Substitutions in a nanobody directed at the UPF0102 protein PCC7418_1074

The target was UPF0102 protein PCC7418_1074 from Cyanobacteriota, or possibly one domain of it: MVSLGELGEQVTAQWLQGQGWEILASRWRCRWGELDLVAYDRASTLSFVEVKTRQSRNWDADGLLAITSQKQRKLYRSAQMFLSAYPQFSELICRFDLALVKARLLSSERDCKTSLPPVTLNSPIFYHGYELTLTTYLEGID

The starting binder was a 113-residue nanobody: QVQLVESGGGLVQPGRSLRLSCAASGYSIRYKVAAWYRQAPGKQRELVASILSARFTDYADSVKGRFTISRDNGKNTVYLQMNSLKPEDTAVYYCNVNNGQYWGQGTQVTVSS

In silico complex, binder last:
């Protein structure tokens, strides 16, 4: 079963690919935590993308934009572990981005796709029983 | 519900080839780091090969040039092509997805004359 958070990550990954990024990893685990997405612009920049996915009923955009100091430290440590594991990327500009994905559970799975369609910012898609919208993408949040 | 099922192991003579498959169900391997590990009796499990995305692979020195890791995201499957097998390649081979999150049950590879 694909979790709601994983669906949001898939939506964000699809959008990033449409923006020219290569997705190097999803849910990359280490002892300090997990990186939601690691994206590479195929040139100079490696982005560690945090994805927050919430149902419409629990949507608080201002609260979702906040990242606690503890979360930031875990993200930093996890990014350092990634770069240690893949030193070929150690010379790149490293950046942390934030994506917000709004989800609404559908009462019918009619029109839901089995494959992920192209994703446009602020345009909903229907996937795995949800209406999913990438509403916000913030570059360089630290 | 998540399963990784290895296949393709067996008993082979030195110099022969085997292709291991790891089919995932209940979990998409797309964008996930995948790897093959092996464990010989009395030894610690060691990394054999890993694949990050479609094009960044890494191999243990002892298998470079002989083994190739690959993936088919459409079949949700990870492969290990093992050529020029040696007796020291004898081990149980384990599929791993996402740095230890999911493990297969293992498939035995025995290289013996």
């Amino acid at each position: 079963m694909v979790s709601l958070g994983e669906l949001g990550e898939q939506v964000t990954a699809q959008w990033l690919q449409g923006q020219g990024w290569e997705i190097l990893a999803s849910r990359w685990r280490c002892r300090w935590g997990e990186l939601d997405l690691v994206a590479y612009d195929r040139a100079s920049t490696l982005s560690f993308v945090e994805v927050k996915t919430r149902q419409s009923r629990n949507w608080d955009a201002d609260g979702l934009l906040a990242i606690t100091s503890q979360k930031q430290r875990k993200l930093y440590r996890s990014a350092q572990m990634f770069l240690s594991a893949y030193p070929q990327f150690s010379e790149l500009i490293c950046r942390f981005d934030l994506a917000l994905v709004k989800a609404r559970l559908l009462s019918s799975e009619r029109d839901c796709k089995t494959s992920l369609p192209p994703v446009t910012l602020n345009s909903p898609i229907f996937y795995h029983g949800y209406e999913l919208t990438l509403t916000t993408y913030l570059e360089g949040i630290d | 519900q998540v399963q990784l099922v290895e296949s393709g192991g067996g008993l082979v003579q030195p110099g022969r080839s085997l292709r291991l498959s790891c089919a995932a169900s209940g979990y998409s391997i797309r964008y996930k780091v995948a790897a093959w590990y092996r464990q010989a009796p009395g030894k610690q499990r060691e990394l054999v090969a890993s694949i990050l995305s479609a094009r960044f692979t890494d191999y243990a020195d002892s298998v470079k040039g002989r083994f190739t890791i690959s993936r088919d995201n459409g079949k949700n499957t990870v492969y290990l092509q093992m050529n020029s097998l040696k007796p020291e390649d004898t081990a149980v081979y384990y599929c791993n997805v996402n740095n230890g999150q999911y493990w297969g049950q293992g498939t035995q590879v025995t290289v013996s004359s």

Residues are numbered sequentially along each chain, not by an antibody scheme. The site centered on target strand residues E22 to R29, together with Y40, helix residues including Q17 and F89, and loop residues R42 and Y86. The nanobody's CDR1 lay against Q17 and the strand, CDR2 met E22 and a hydrophobic patch around L24, and CDR3 reached R27 and R29. All structures and binding effects described here were predicted by computation, not measured in a laboratory. Each design was compared with the parent sequence, meaning the best one up to that point.

Design 1. N99S changed a CDR3 asparagine that hydrogen-bonded to the backbone of target R29. Predicted binding was far weaker, and the parent sequence was kept. The nanobody could not be placed on the target with confidence. Serine is shorter and has no amide, so it may have been unable to make the same bond.

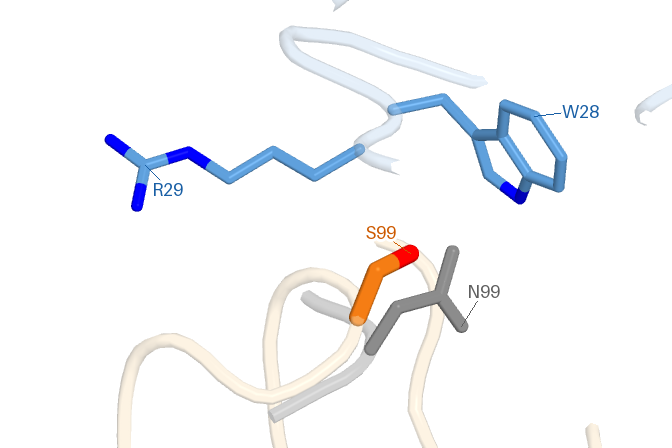
N99S near target W28 and R29, with the old side chain in gray, the new one in orange and target residues in blue. Throughout, dashed lines are the polar contacts of just the one model drawn; the description keeps to bonds found in a majority of the models.

Design 2. L52W replaced a CDR2 leucine that rested against target L24, F82, Y86 and F89. The design ranked far worse and was dropped. No reliable binding mode emerged. Although tryptophan is hydrophobic, its large, rigid ring system was probably too bulky for this patch.

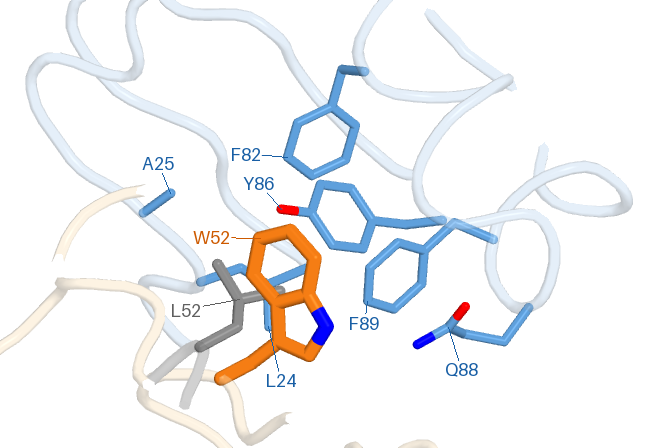
L52W with target L24, A25, F82, Y86, Q88 and F89.

Design 3. S53A removed the hydroxyl from a CDR2 serine that hydrogen-bonded to target E22 and touched L24. The substitution was predicted to be beneficial and was carried forward. Alanine kept the L24 contact without the hydrogen bond. A polar group must shed water to bind, and this bond may not have repaid that cost, particularly as binder R55 already formed a salt bridge with E22.

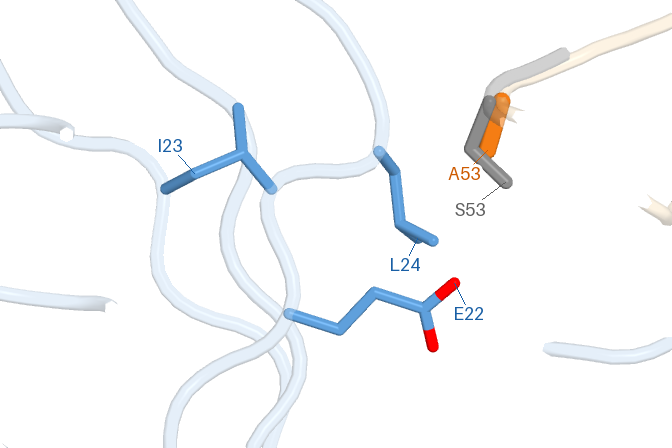
S53A beside target E22, I23 and L24.

Design 4. Q101E introduced a negative charge at a CDR3 position where glutamine lay against target R29. It was predicted to boost binding and joined S53A in the parent sequence. Glutamate still lay against R29, with no salt bridge evident in this model. Attraction to the positive arginine, gained with almost no change in shape, was the likely benefit.

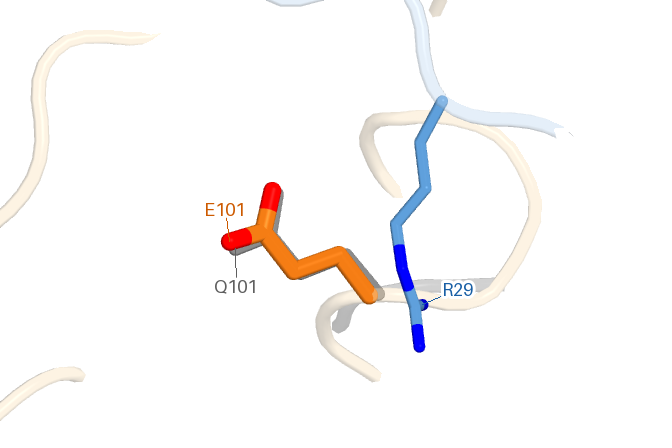
Q101E and target R29.

Design 5. V33E placed an acid in CDR1, where valine only grazed target W28 and Y86. The substitution was predicted to destabilize the complex greatly and was not retained. The model gave no dependable arrangement of the two proteins. A carboxylate among aromatic side chains may have lost water without gaining a compensating charge.

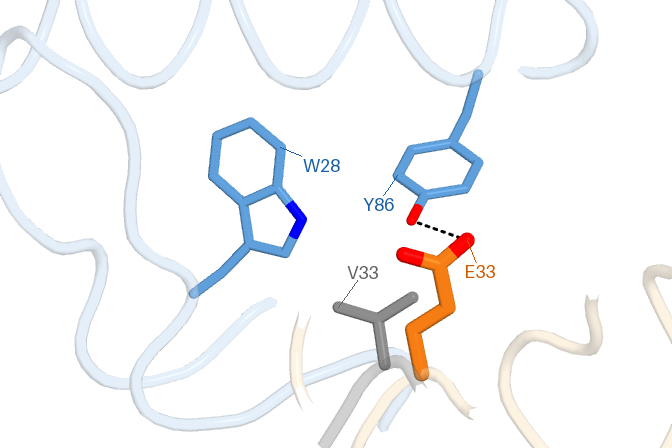
V33E with target W28 and Y86.

Design 6. L52I exchanged the leucine that contacted target L24, F82, Y86 and F89 for its isomer. This design ranked better and became the parent sequence, now carrying S53A, Q101E and L52I. Isoleucine contacted L24, Y86 and F89, but not F82. Elsewhere, binder V33 settled against Y86, K32 gained a hydrogen bond to the target S26 backbone, and Y31 traded side-chain packing on S26 for contact with A13. Binder A53 lost contact with L24. A differently branched side chain of the same volume, unlike the larger tryptophan, may have let the loops seat more closely.

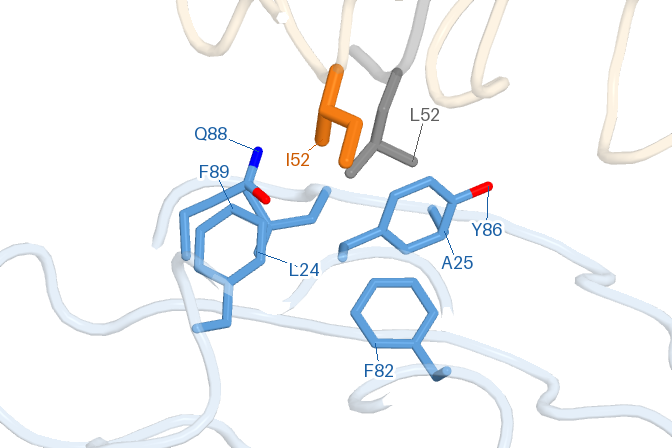
L52I among target L24, A25, F82, Y86, Q88 and F89.

Design 7. F56T substituted a small polar residue for the CDR2 phenylalanine that covered target L24, Y40 and F89. It was predicted to diminish binding sharply, so F56 stayed. Threonine made only a glancing contact with target Q88, and the surrounding interface shifted. Binder I52 reached F82 and A53 moved from E22 to L24, while Y31 lost contact with A13 and N99 with W28. Threonine was probably too small and polar to cover the hydrophobic surface as the ring had.

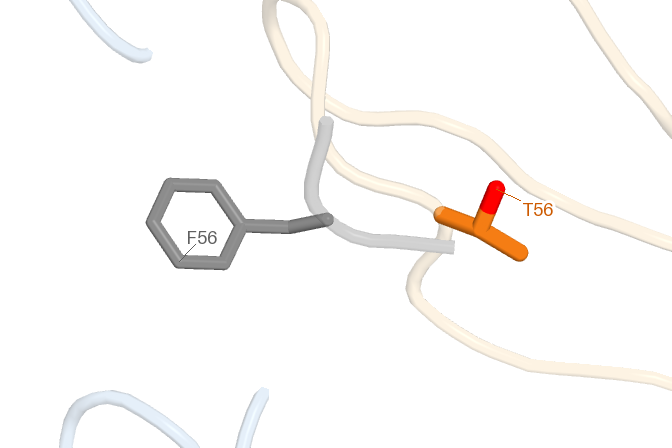
F56T, with the parent binder laid onto the new pose and no target residue close enough to be drawn.

Design 8. V33E was tested again, this time in a parent sequence whose valine packed against target Y86. Predicted binding was again far weaker, and valine was kept. As before, the binder's position was uncertain. The same result in both backgrounds suggested that this aromatic environment tolerated an acid poorly, whether the valine contact was slight or close.

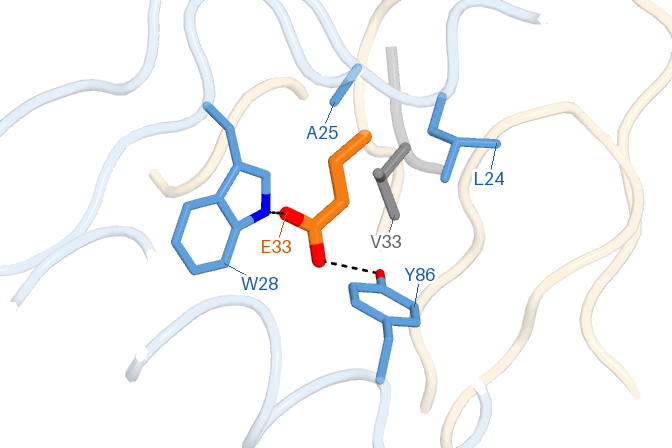
V33E with target L24, A25, W28 and Y86.

Design 9. Y31P altered a CDR1 tyrosine that packed against target A13, Q17 and I23, hydrogen-bonded to Q17, and formed a backbone-to-backbone hydrogen bond with S26. The substitution was predicted to be strongly deleterious and was discarded. No well-defined complex was obtained. Proline lacks the aromatic ring, the hydroxyl and the backbone NH, and it restricts loop shape, so side-chain and backbone effects could both have contributed.

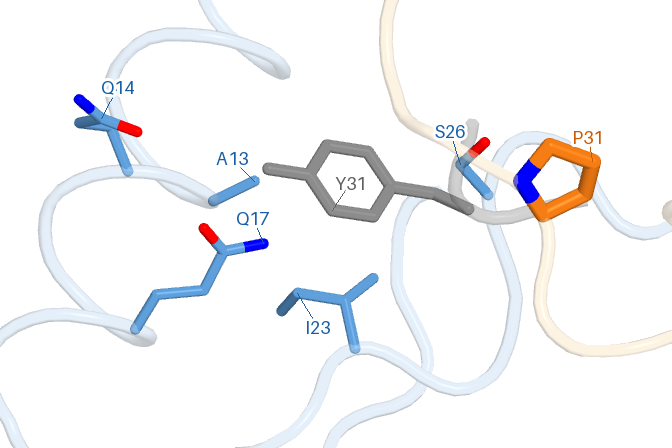
Y31P with target A13, Q14, Q17, I23 and S26.

Design 10. A34L enlarged a CDR1 alanine that had no persistent contact with the target. The change was predicted to be neutral, and the parent sequence stood. Leucine made no lasting contact either, so its added hydrophobic surface apparently offered nothing to the interface.

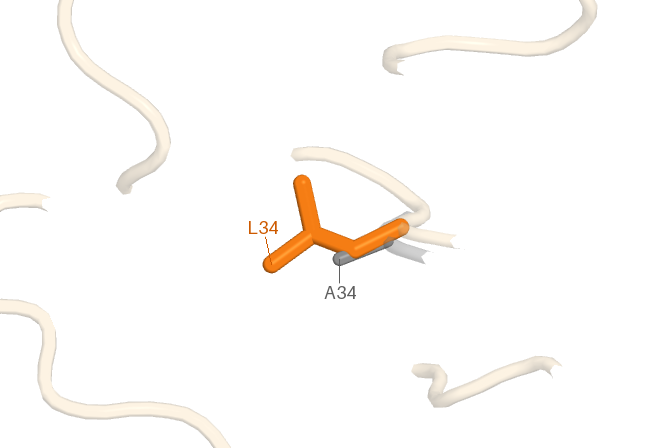
A34L, with no target residue close enough to be drawn.

Design 11. A54N put a polar amide on a CDR2 position that did not consistently touch the target. The design ranked about level with the parent sequence and was not adopted. Asparagine found no steady partner on the target, which probably explained the lack of effect.

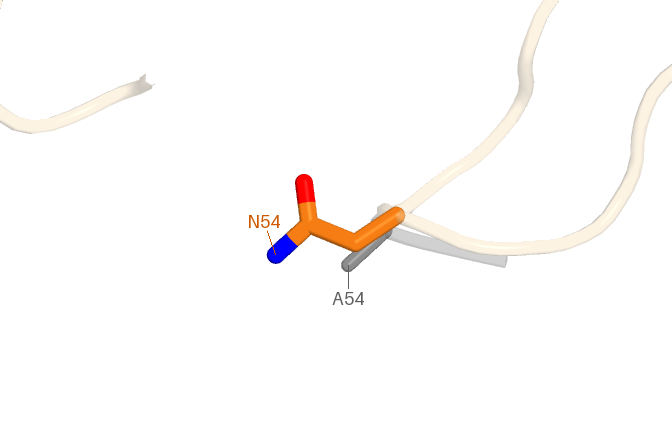
A54N, which had no target residue within drawing range.

Design 12. A53L lengthened the CDR2 alanine that now sat against target E22. Predicted binding was weaker, and alanine was retained. Leucine touched both E22 and L24, and binder R55 was no longer close to the like-charged target R42. These apparently favorable changes did not explain the result. Leucine may have crowded the E22 carboxylate, and the serine, alanine and leucine results together suggested a preference for a small, nonpolar residue.

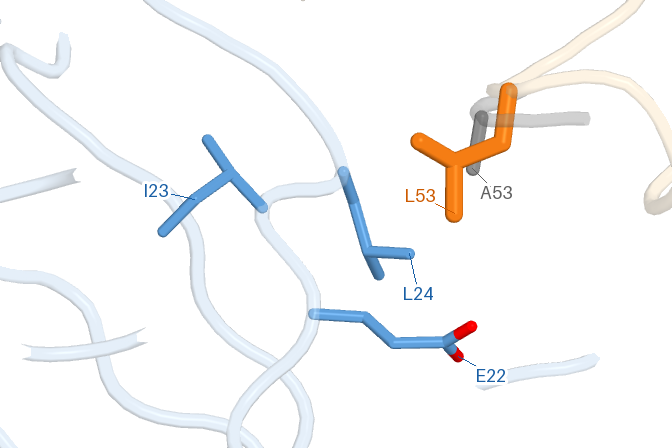
A53L beside target E22, I23 and L24.

Design 13. N98S shortened a CDR3 asparagine that hydrogen-bonded to the backbone of target R27. The design ranked far worse, leaving the parent sequence unchanged. Serine only brushed R27, and the hydrogen bond from binder K32 moved from the backbone of target S26 to its side chain. The asparagine amide likely supplied the reach and geometry needed to engage the strand backbone.

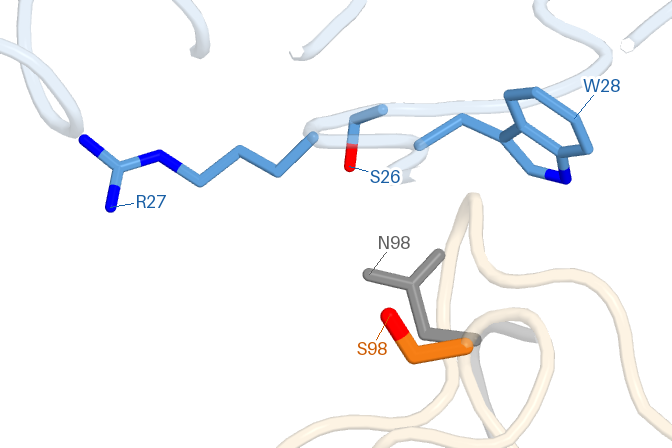
N98S with target S26, R27 and W28.

Design 14. Y31L put an aliphatic residue in place of the tyrosine that contacted target A13, Q17 and I23 and bonded to Q17 and the S26 backbone. It was predicted to destabilize the complex severely and was rejected. Leucine kept the I23 contact and the backbone pairing, and both the L31 backbone and binder K32 gained hydrogen bonds to the S26 side chain. The interactions with A13 and Q17, however, were lost. Together with Y31P, this suggested that the tyrosine side chain itself mattered and that backbone bonding could not replace it.

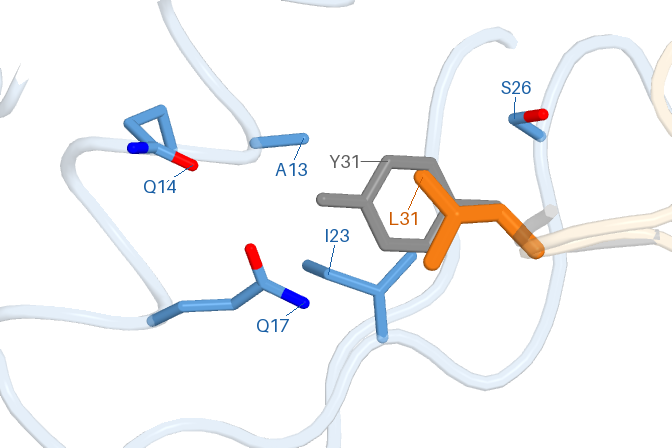
Y31L with target A13, Q14, Q17, I23 and S26.

Design 15. N99G removed the side chain of the asparagine that lay against target W28 and hydrogen-bonded to the R29 backbone. The substitution was predicted to diminish binding and was not kept. Glycine made only marginal contact with W28 and Y86, and the hydrogen bond was gone. Loss of the amide could account for both this result and that of N99S. The contacts did not explain why serine, tested in an earlier parent sequence, carried the larger penalty.

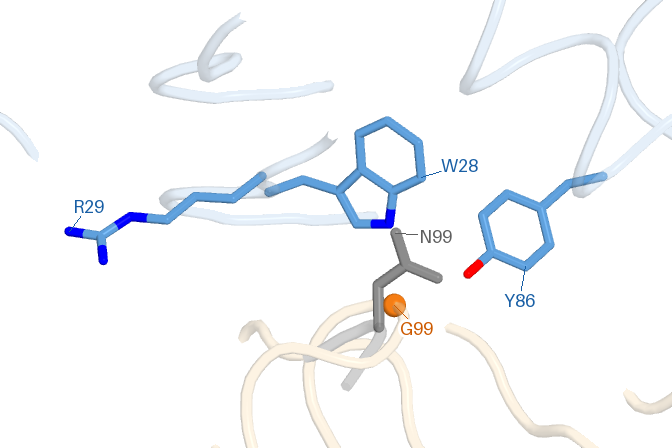
N99G with target W28, R29 and Y86.

The best sequence overall was design 6, which combined S53A, Q101E and L52I: QVQLVESGGGLVQPGRSLRLSCAASGYSIRYKVAAWYRQAPGKQRELVASIIAARFTDYADSVKGRFTISRDNGKNTVYLQMNSLKPEDTAVYYCNVNNGEYWGQGTQVTVSS

It ranked far better than the starting nanobody, and its interface was predicted with confidence. In this model, binder E101 formed a salt bridge with target R29, consistent with the charge attraction inferred for design 4.

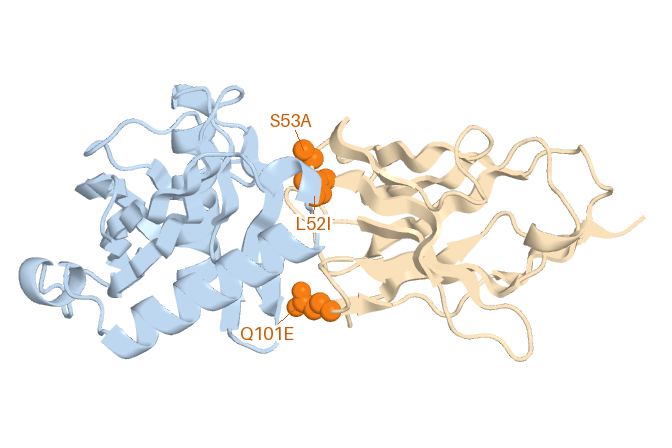
The final complex, with the target in pale blue, the binder in pale orange and side chains that differ from the start as orange spheres.

Overall, the predictions favored a binder that hydrogen-bonded along the target backbone at S26, R27 and R29 and covered the adjacent hydrophobic patch. Binder Y31, N98 and N99 carried the backbone recognition, with the tyrosine also reaching target A13 and Q17 and the asparagines supplying amides. The patch formed by target L24, Y40, Y86 and F89 was best served by a medium-sized branched residue at binder position 52, preferably isoleucine, an aromatic ring at 56 and valine at 33. A small, nonpolar residue suited position 53, and an acid suited position 101, opposite R29. Binder K32 and R55 contacted S26 and E22 but were not varied, while the substitutions at 34 and 54 made no appreciable difference. The predictions argued against extra bulk at 52 or 53, an acid at 33, a small polar residue at 56, and loss of the tyrosine at 31 or the amides at 98 and 99.